Designing a minibinder for a KEOPS complex Pcc1-like subunit

The target is a Pcc1-like subunit of the KEOPS complex from Methanobacteriales.

Target sequence: MKPQRIQGEFQIQLEDEKTAHIIWKAIKPEIENSPSTRSKMKMKREDKIIILKIESKDSTAFRAAMNSTLRWIKLAYDIIKLAKGDKLWNFQKTSNTN

Starting binder sequence: DIIEDILDLAGLDSVLLRFKIKIIDDGDIITITAEIKRNKKDPKKIIIKITIKHNGKLIKEEADEFDVDEDVYPKFKDIFLEVLQ

This is the structural model for those sequences.
């Protein structure tokens, strides 16, 4: 059986270039400083689109790389959404309080 | 799980997610192409389109709309897991 190759390209279009830049900057070090023997990841930003490329030797490695990176992007987006979109962010951080 | 995270990301306001995954196994290429976006006319809904090709031949194409607070995971879990296993 020959080695598998799994290639993924993910394009995540945010609402504006500023949001995309902040997210790209926040997760770029995790991509660049965490090389894996089973997966290779590259990330770039074009305008308001984050482009993530993943190449893996098997489906398990691909799912792990995809999962961790997409979770980092979601976390960064959630934080930015709270900080820029609603002045109630600090007011709501305990979920039930005033 | 990774499918749930993809759907959560696509469920955020104003986020559009497109992806293409190629699985290459010695002369066999399976390509999954997906677009996931919020319905602009009804922000409580997401639109999901999925295309699967084998060596360039269309195998499956689905497009559907779901509520963002609905559990859509069971409908799409099998598609992603089948190909990514």
């Amino acid at each position: 059986m020959k080695p598998q190759r799994i290639q993924g390209e993910f394009q995540i279009q945010l609402e504006d270039e500023k949001t995309a830049h902040i997210i790209w900057k926040a997760i770029k070090p995790e991509i660049e400083n965490s090389p894996s023997t089973r997966s290779k990841m590259k990330m770039k930003r074009e305008d308001k689109i984050i482009i993530l490329k993943i190449e893996s030797k098997d489906s398990t490695a691909f799912r792990a790389a995809m999962n961790s990176t997409l979770r980092w992007i979601k976390l960064a987006y959630d934080i930015i959404k709270l900080a820029k979109g609603d002045k109630l962010w600090n007011f709501q951080k305990t979920s039930n309080t005033n | 799980d990774i499918i749930e995270d993809i759907l959560d990301l696509a469920g955020l306001d104003s986020v559009l997610l497109r992806f293409k995954i190629k699985i290459i196994d010695d002369g066999d290429i399976i390509t999954i192409t997906a677009e996931i976006k919020r319905n602009k006319k009804d922000p409580k809904k997401i639109i999901i389109k999925i295309t699967i090709k084998h060596n360039g031949k269309l195998i499956k194409e689905e497009a559907d709309e779901f509520d963002v607070d609905e559990d859509v995971y069971p409908k799409f879990k099998d598609i992603f897991l089948e190909v990514l296993q």

All the structures and binding effects here come from computation, not from measurement.

Round 1. We change the binder's F to V at position 19, which touches target F10, and D to E at position 25, which touches target Q4. Predicted binding is essentially unchanged, so we keep the starting design. V19 still meets F10, suggesting a ring is dispensable there, while E25 shifts to target K2 and P3.

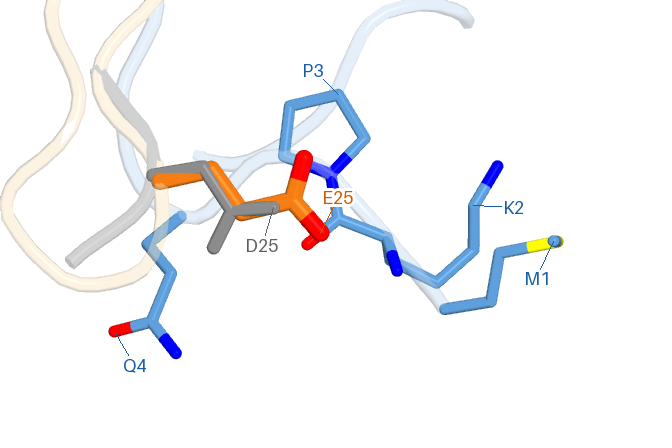
D to E at position 25 near target K2, P3 and Q4, with the old side chain gray, the new one orange and target residues blue. The close-ups each come from a single predicted structure, whose polar contacts are dashed; a bond that most other predictions lack is treated as absent in the text.

Round 2. We try D to W at position 1, which grazes target N67 and R71, and D to R at position 25, beside target Q4. The variant is predicted to bind more tightly and becomes the best design so far. W1 makes no lasting contact and R25 stays against Q4, so the contacts leave the gain unexplained.

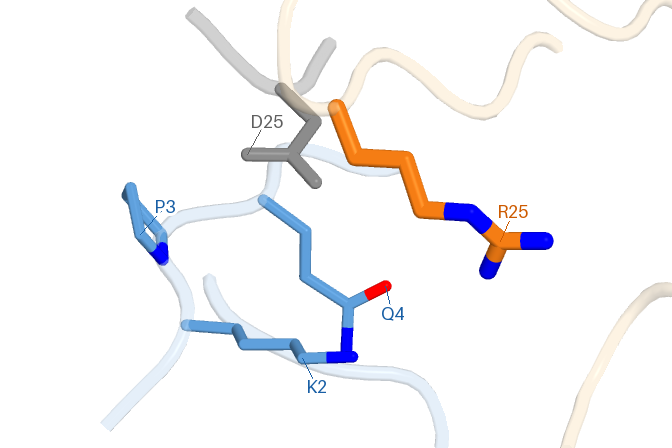
D to R at position 25, with target K2, P3 and Q4.

Round 3. The changes are D to Y at position 5, L to Q at position 12 and I to V at position 21. D5 forms a salt bridge with target R71, L12 touches target Y77, and I21 meets target F10 and F62. This set comes out behind in the prediction and is dropped. Y5 and Q12 hydrogen-bond to target R71 and K81 respectively, but the shorter V21 loses F10, which may outweigh both.

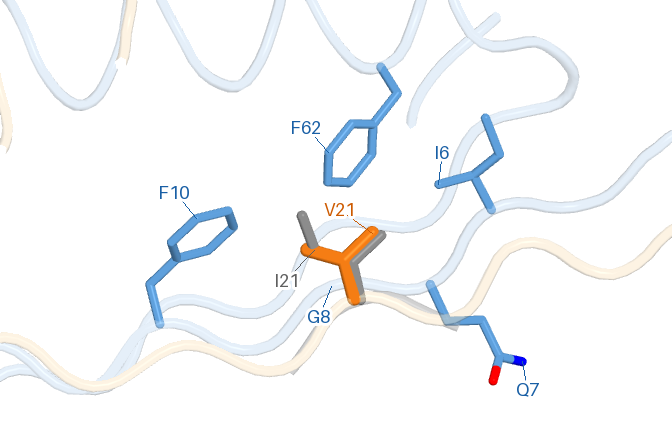
I to V at position 21, with target I6, F10 and F62.

Round 4. We change I to Y at position 21, against target F10 and F62, and V to L at position 68, off the interface. The pair is predicted to be very harmful, and we discard it. No reliable bound arrangement emerges. Possibly a large ring with a hydroxyl fits poorly in this hydrophobic site.

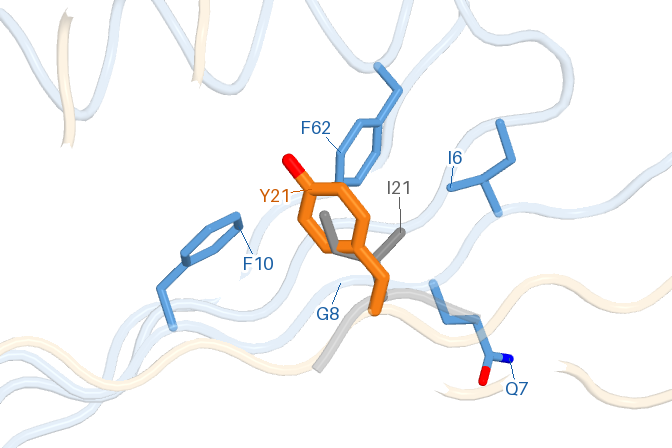
I to Y at position 21, with target I6, F10 and F62.

Round 5. Next come F to W at position 19, against target F10, and K to L at position 22, whose backbone pairs with target Q7. Predicted binding is far weaker, so neither stays. Both contacts survive, though binder L9 loses target I73. The bulk of tryptophan may disturb the fit, but the cause is unclear.

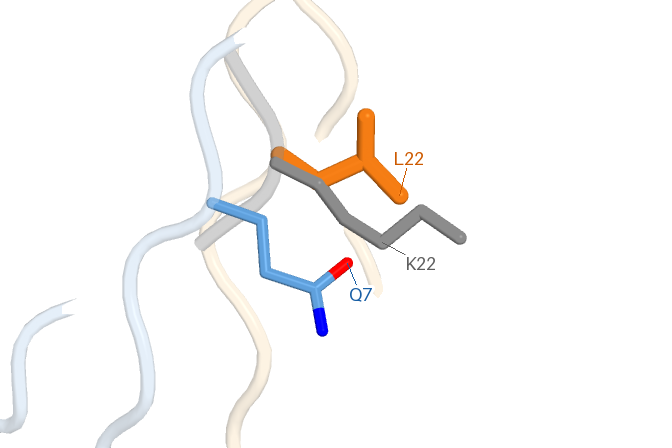
K to L at position 22, with target Q7.

Round 6. We change L to V at position 16, F to I at position 66 and L to F at position 84. L16 pairs with target Q13, F66 is off the interface, and L84's backbone hydrogen-bonds to target S59 and R63. The result is superior by the score and becomes the best design so far. F84 rests against target I6, S59 and F62, V16 keeps its pairing, and binder R18 gains a hydrogen bond to Q13. Added hydrophobic burial and valine's preference for strands could both contribute.

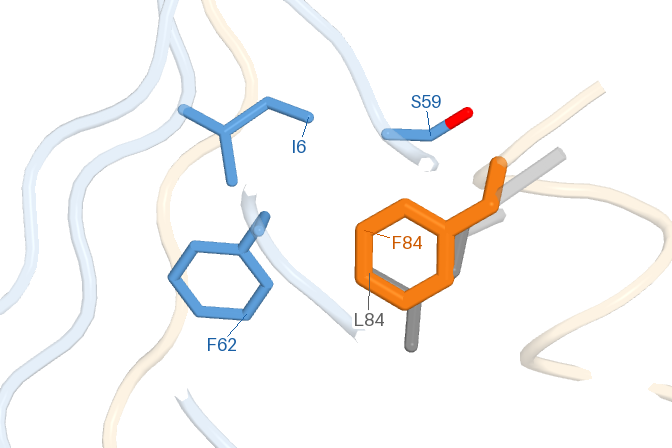
L to F at position 84, with target I6, S59 and F62.

Round 7. We try I to M at position 2, D to S at position 5 and R to L at position 18. I2 touches target M66 and N67, D5 bridges to target R71, and R18 bonds to target Q11 and Q13. Together these are predicted to be harmless, but are not adopted. M2 meets target R63 and M66, and S5 hydrogen-bonds to N67, perhaps offsetting the lost R71 and Q13 bonds.

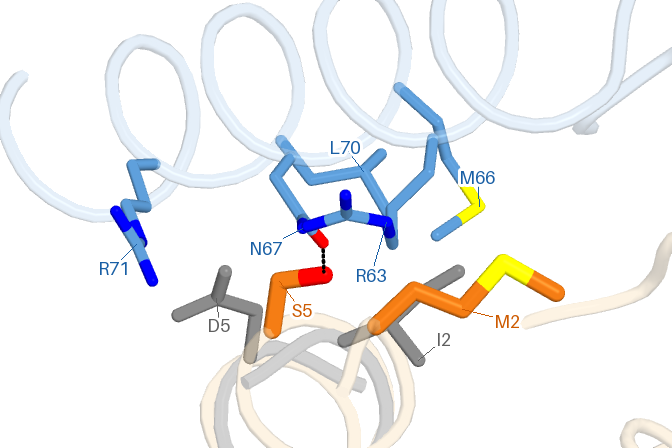
D to S at position 5 and I to M at position 2, with target R63, M66, N67 and R71.

Round 8. The changes are I to F at position 21, R to W at position 25 and F to M at position 84. I21 meets target F10 and F62, R25 hydrogen-bonds to target Q4, and F84 covers target I6, S59 and F62. They are predicted to diminish binding sharply and are rejected. F21 additionally reaches target M66, W25 moves to target M1 and P3, and M84 retains only S59. Crowding at 21 or lost burial at 84 could be responsible.

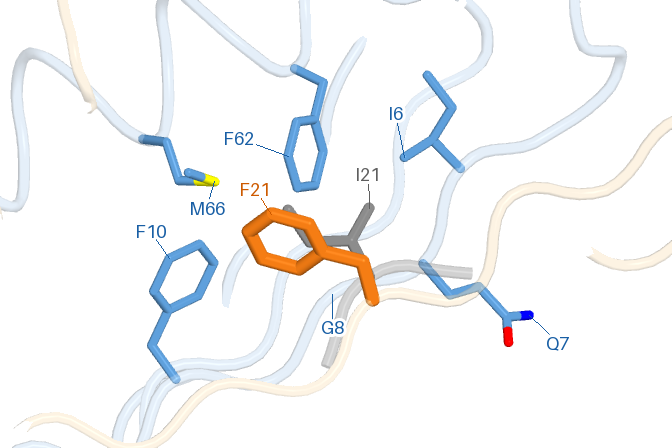
I to F at position 21, with target F10, F62 and M66.

Round 9. We change W to S at position 1, I to P at position 2 and D to Y at position 5. W1 brushes target N67, I2 touches target M66 and N67, and D5 bridges to target R71. This variant comes out ahead in the prediction and is now the best design so far. S1 and P2 make no stable contact, while Y5 lies against N67 and R71, its backbone bonding to N67. Binder I6 gains target F10, so the helix may sit better. Y5 also appeared in round 3, so it does not ensure a gain.

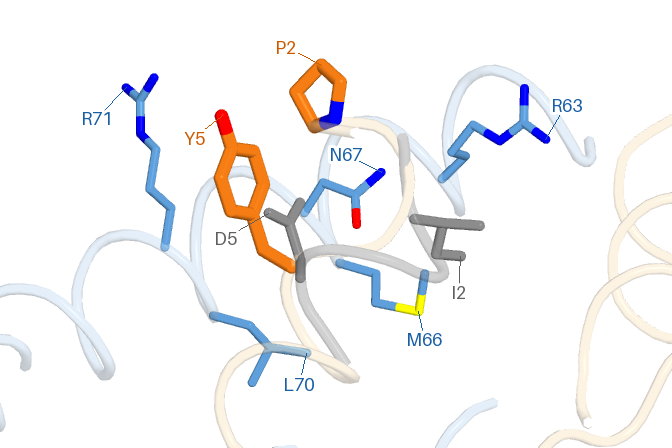
D to Y at position 5 and I to P at position 2, with target M66, N67 and R71.

Round 10. We try D to S at position 13, whose backbone hydrogen-bonds to target Y77, plus H to F at position 54 and K to V at position 60, both off the interface. The variant is inferior by the score and is set aside. The Y77 bond disappears, along with several contacts from the binder's first helix, hinting that this loop helps position it.

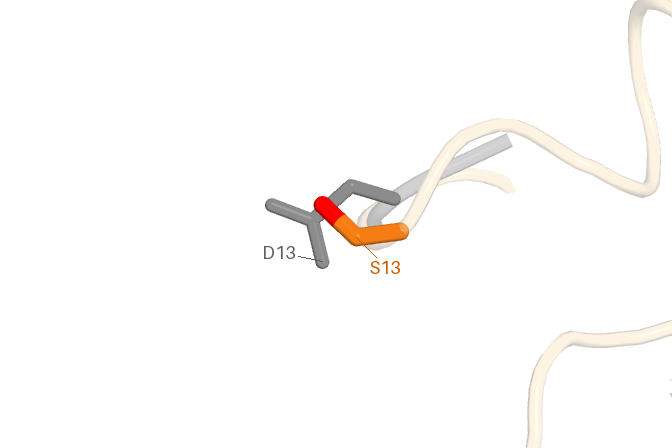
D to S at position 13, with no target residue near enough to draw.

Round 11. We change K to E at position 53 and K to E at position 77, neither touching the target. Predicted binding holds level, and the best design so far stands. The glutamates also make no contact, which probably explains why reversing these charges is tolerated.

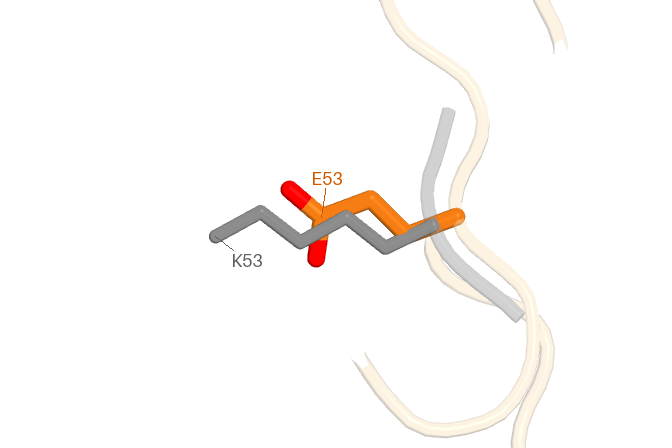
K to E at position 53, with no target residue within drawing range.

Round 12. The changes are F to Y at position 19, I to Y at position 24 and R to S at position 25. These touch target F10, target R5 and Q7, and target Q4, respectively. The design is predicted to bind more weakly and is dropped. Y24 and S25 add hydrogen bonds along the target's first residues, while Y19 stays on F10 and binder I6 loses it. A hydroxyl may be unwelcome near that hydrophobic ring.

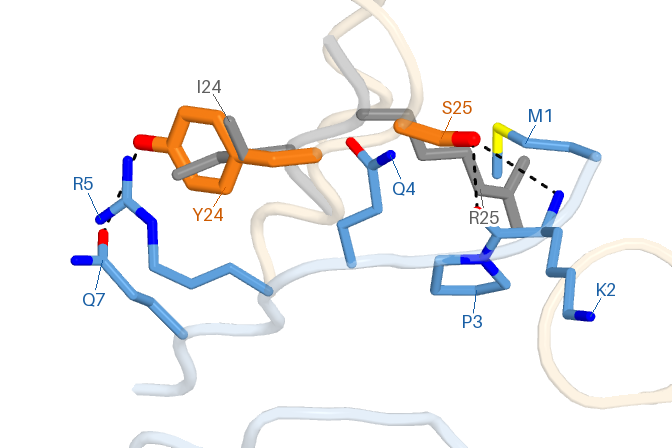
I to Y at position 24 and R to S at position 25, with target K2, Q4, R5 and Q7.

Round 13. We try V to A at position 16, K to M at position 20 and R to M at position 25, which contact target Q13, E9 and Q4 in turn. These are predicted to be harmful and are not kept. Backbone pairing survives, but A16 no longer rests against Q13 and M25 leaves Q4. Alanine may be too small, and a poorer strand former.

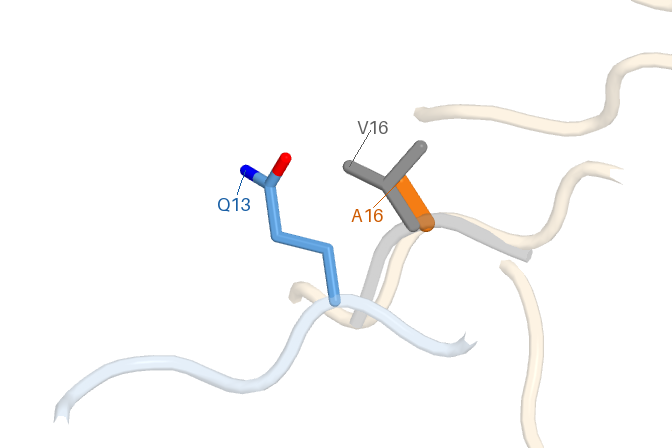
V to A at position 16, with target Q13.

Round 14. We change D to L at position 8, L to R at position 9 and K to E at position 22. D8 touches target K74, L9 touches target I73 and K74, and K22 pairs with target Q7. The prediction puts this variant behind, so we drop it. R9 forms a salt bridge with target D78 and E22 adds a bond to Q7, but positions 5, 6, 8 and 9 all lose packing. Polar bonds apparently cannot replace that fit.

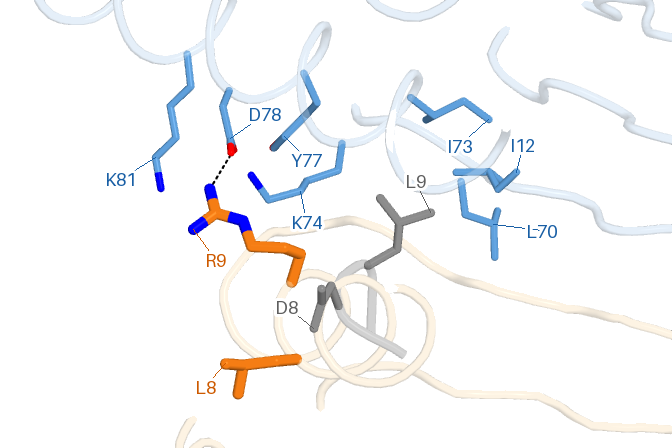
L to R at position 9 and D to L at position 8, with target I73, K74 and D78.

Round 15. The changes are V to R at position 16, I to D at position 23 and V to H at position 83. V16 pairs with target Q13, I23 meets target I6, and V83 skims target S59. The variant is far inferior by the score and is discarded. Its placement on the target becomes uncertain. A charge against hydrophobic I6 is a plausible cause.

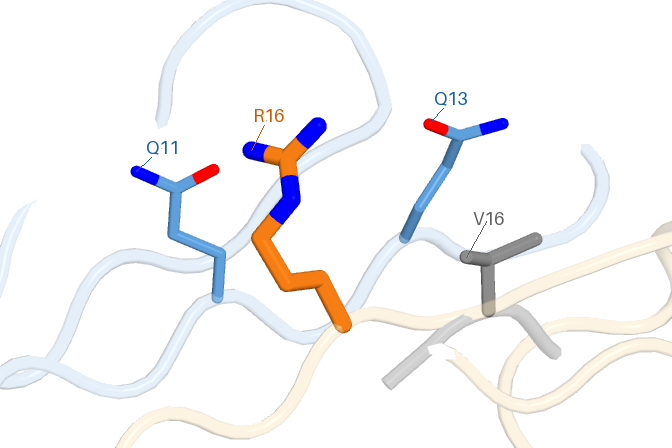
V to R at position 16, laid onto the earlier design's pose, with target Q11 and Q13.

Round 16. We try Y to N at position 5, I to K at position 24 and F to Q at position 84. Y5 touches target N67 and R71, I24 touches target R5 and Q7, and F84 now lies on target F62, R63 and M66. These are predicted to diminish binding, and none stays. N5 hydrogen-bonds to N67, but K24 keeps only its backbone pairing and Q84 only R63. Lost hydrophobic contact is the likely cost.

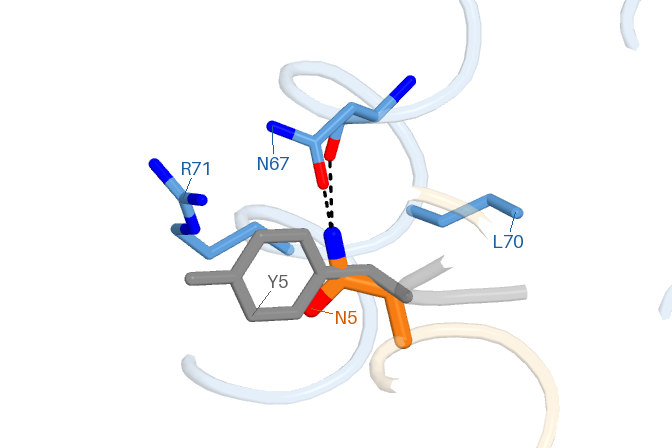
Y to N at position 5, with target N67, L70 and R71.

Round 17. We change I to V at position 21, against target F10 and F62, and K to T at position 22, paired with target Q7. Binding is predicted to weaken, so we keep neither. T22 preserves the pairing, while V21 again loses F10, suggesting valine is too short.

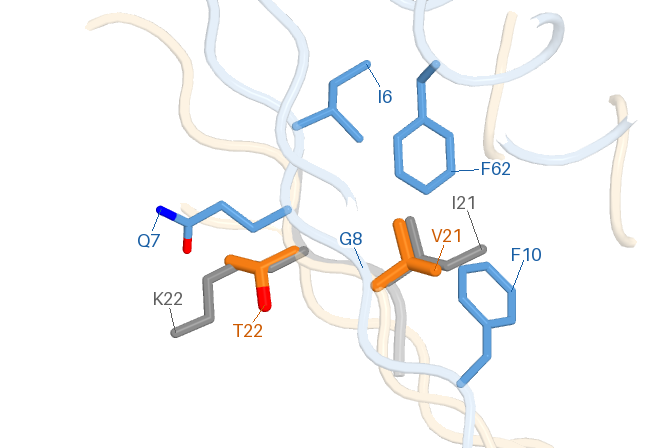
I to V at position 21 and K to T at position 22, with target Q7, F10 and F62.

Round 18. The changes are L to F at position 17, I to L at position 21 and V to N at position 83. L17 grazes target Q11 and I12, I21 meets target F10 and F62, and V83 brushes target S59. The set is inferior by the score and is dropped. F17 reaches target F10, I12 and L70, L21 keeps both partners, and N83 makes no contact. Binder I6 loses F10, but the contacts offer no clear explanation.

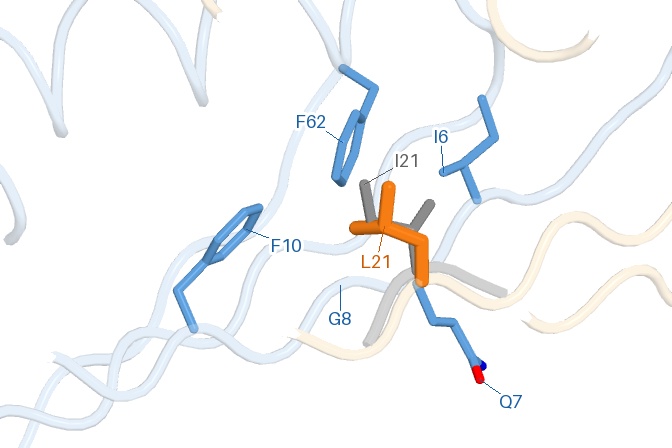
I to L at position 21, with target F10 and F62.

Round 19. We try E to D at position 4, R to H at position 18 and K to R at position 22. E4 forms a salt bridge with target R63, R18 bonds to target Q11 and Q13, and K22 pairs with target Q7. This variant is predicted to bind more weakly and is not adopted. R22 adds a bond to Q7, but D4 loses R63 and H18 loses Q13, perhaps because both are shorter.

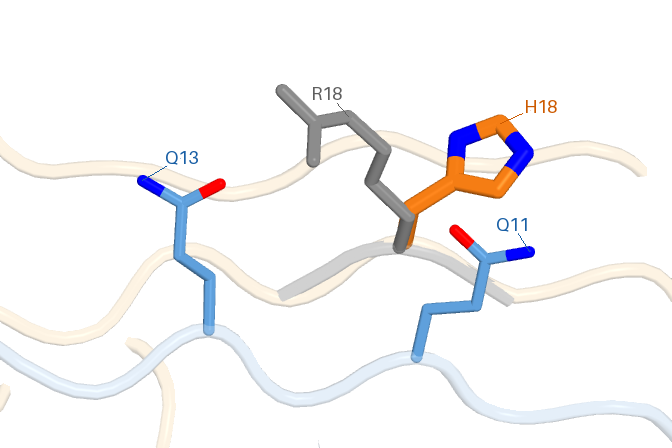
R to H at position 18, with target Q11 and Q13.

The best design overall comes from round 9 and carries the changes from rounds 2 and 6. It is predicted to bind far more tightly than the start, with a confidently modelled interface.

Final binder sequence: SPIEYILDLAGLDSVVLRFKIKIIRDGDIITITAEIKRNKKDPKKIIIKITIKHNGKLIKEEADEIDVDEDVYPKFKDIFLEVFQ

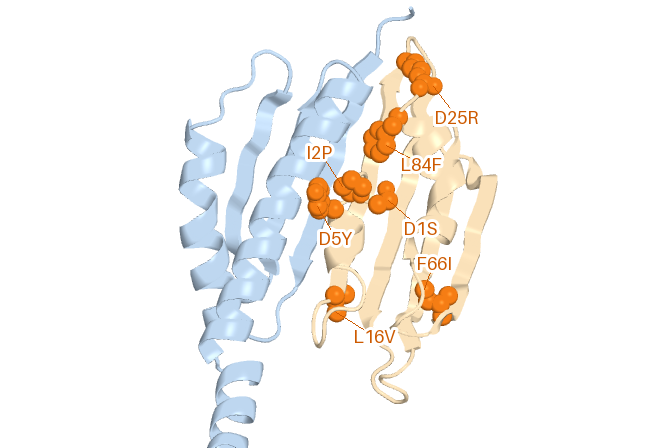
The final complex, with the target pale blue, the binder pale orange and side chains that differ from the start as orange spheres.

What does this target want? The predictions favor a binder strand whose positions 16, 18, 20, 22 and 24 pair with the target's backbone from Q13 to R5. Along it, they favor F at 19 against target F10, though V appears tolerated, and I at both 21 and 23 against target F10, F62 and I6. Every variant replacing I21 falls behind, always alongside other changes.

On the target's helices, the predictions favor binder Y5 against N67 and R71, hydrophobic I6, L9 and L12 along L70, I73, K74 and Y77, and aromatic F84 over F62 and M66. At the edges, long polar side chains suit binder positions 4, 18 and 25, reaching target R63, Q13 and Q4. Since changes came in groups, each preference is an inference. The predictions argue against larger side chains at 19 and 21, charges at 9 and 23, and trading hydrophobic packing for extra hydrogen bonds.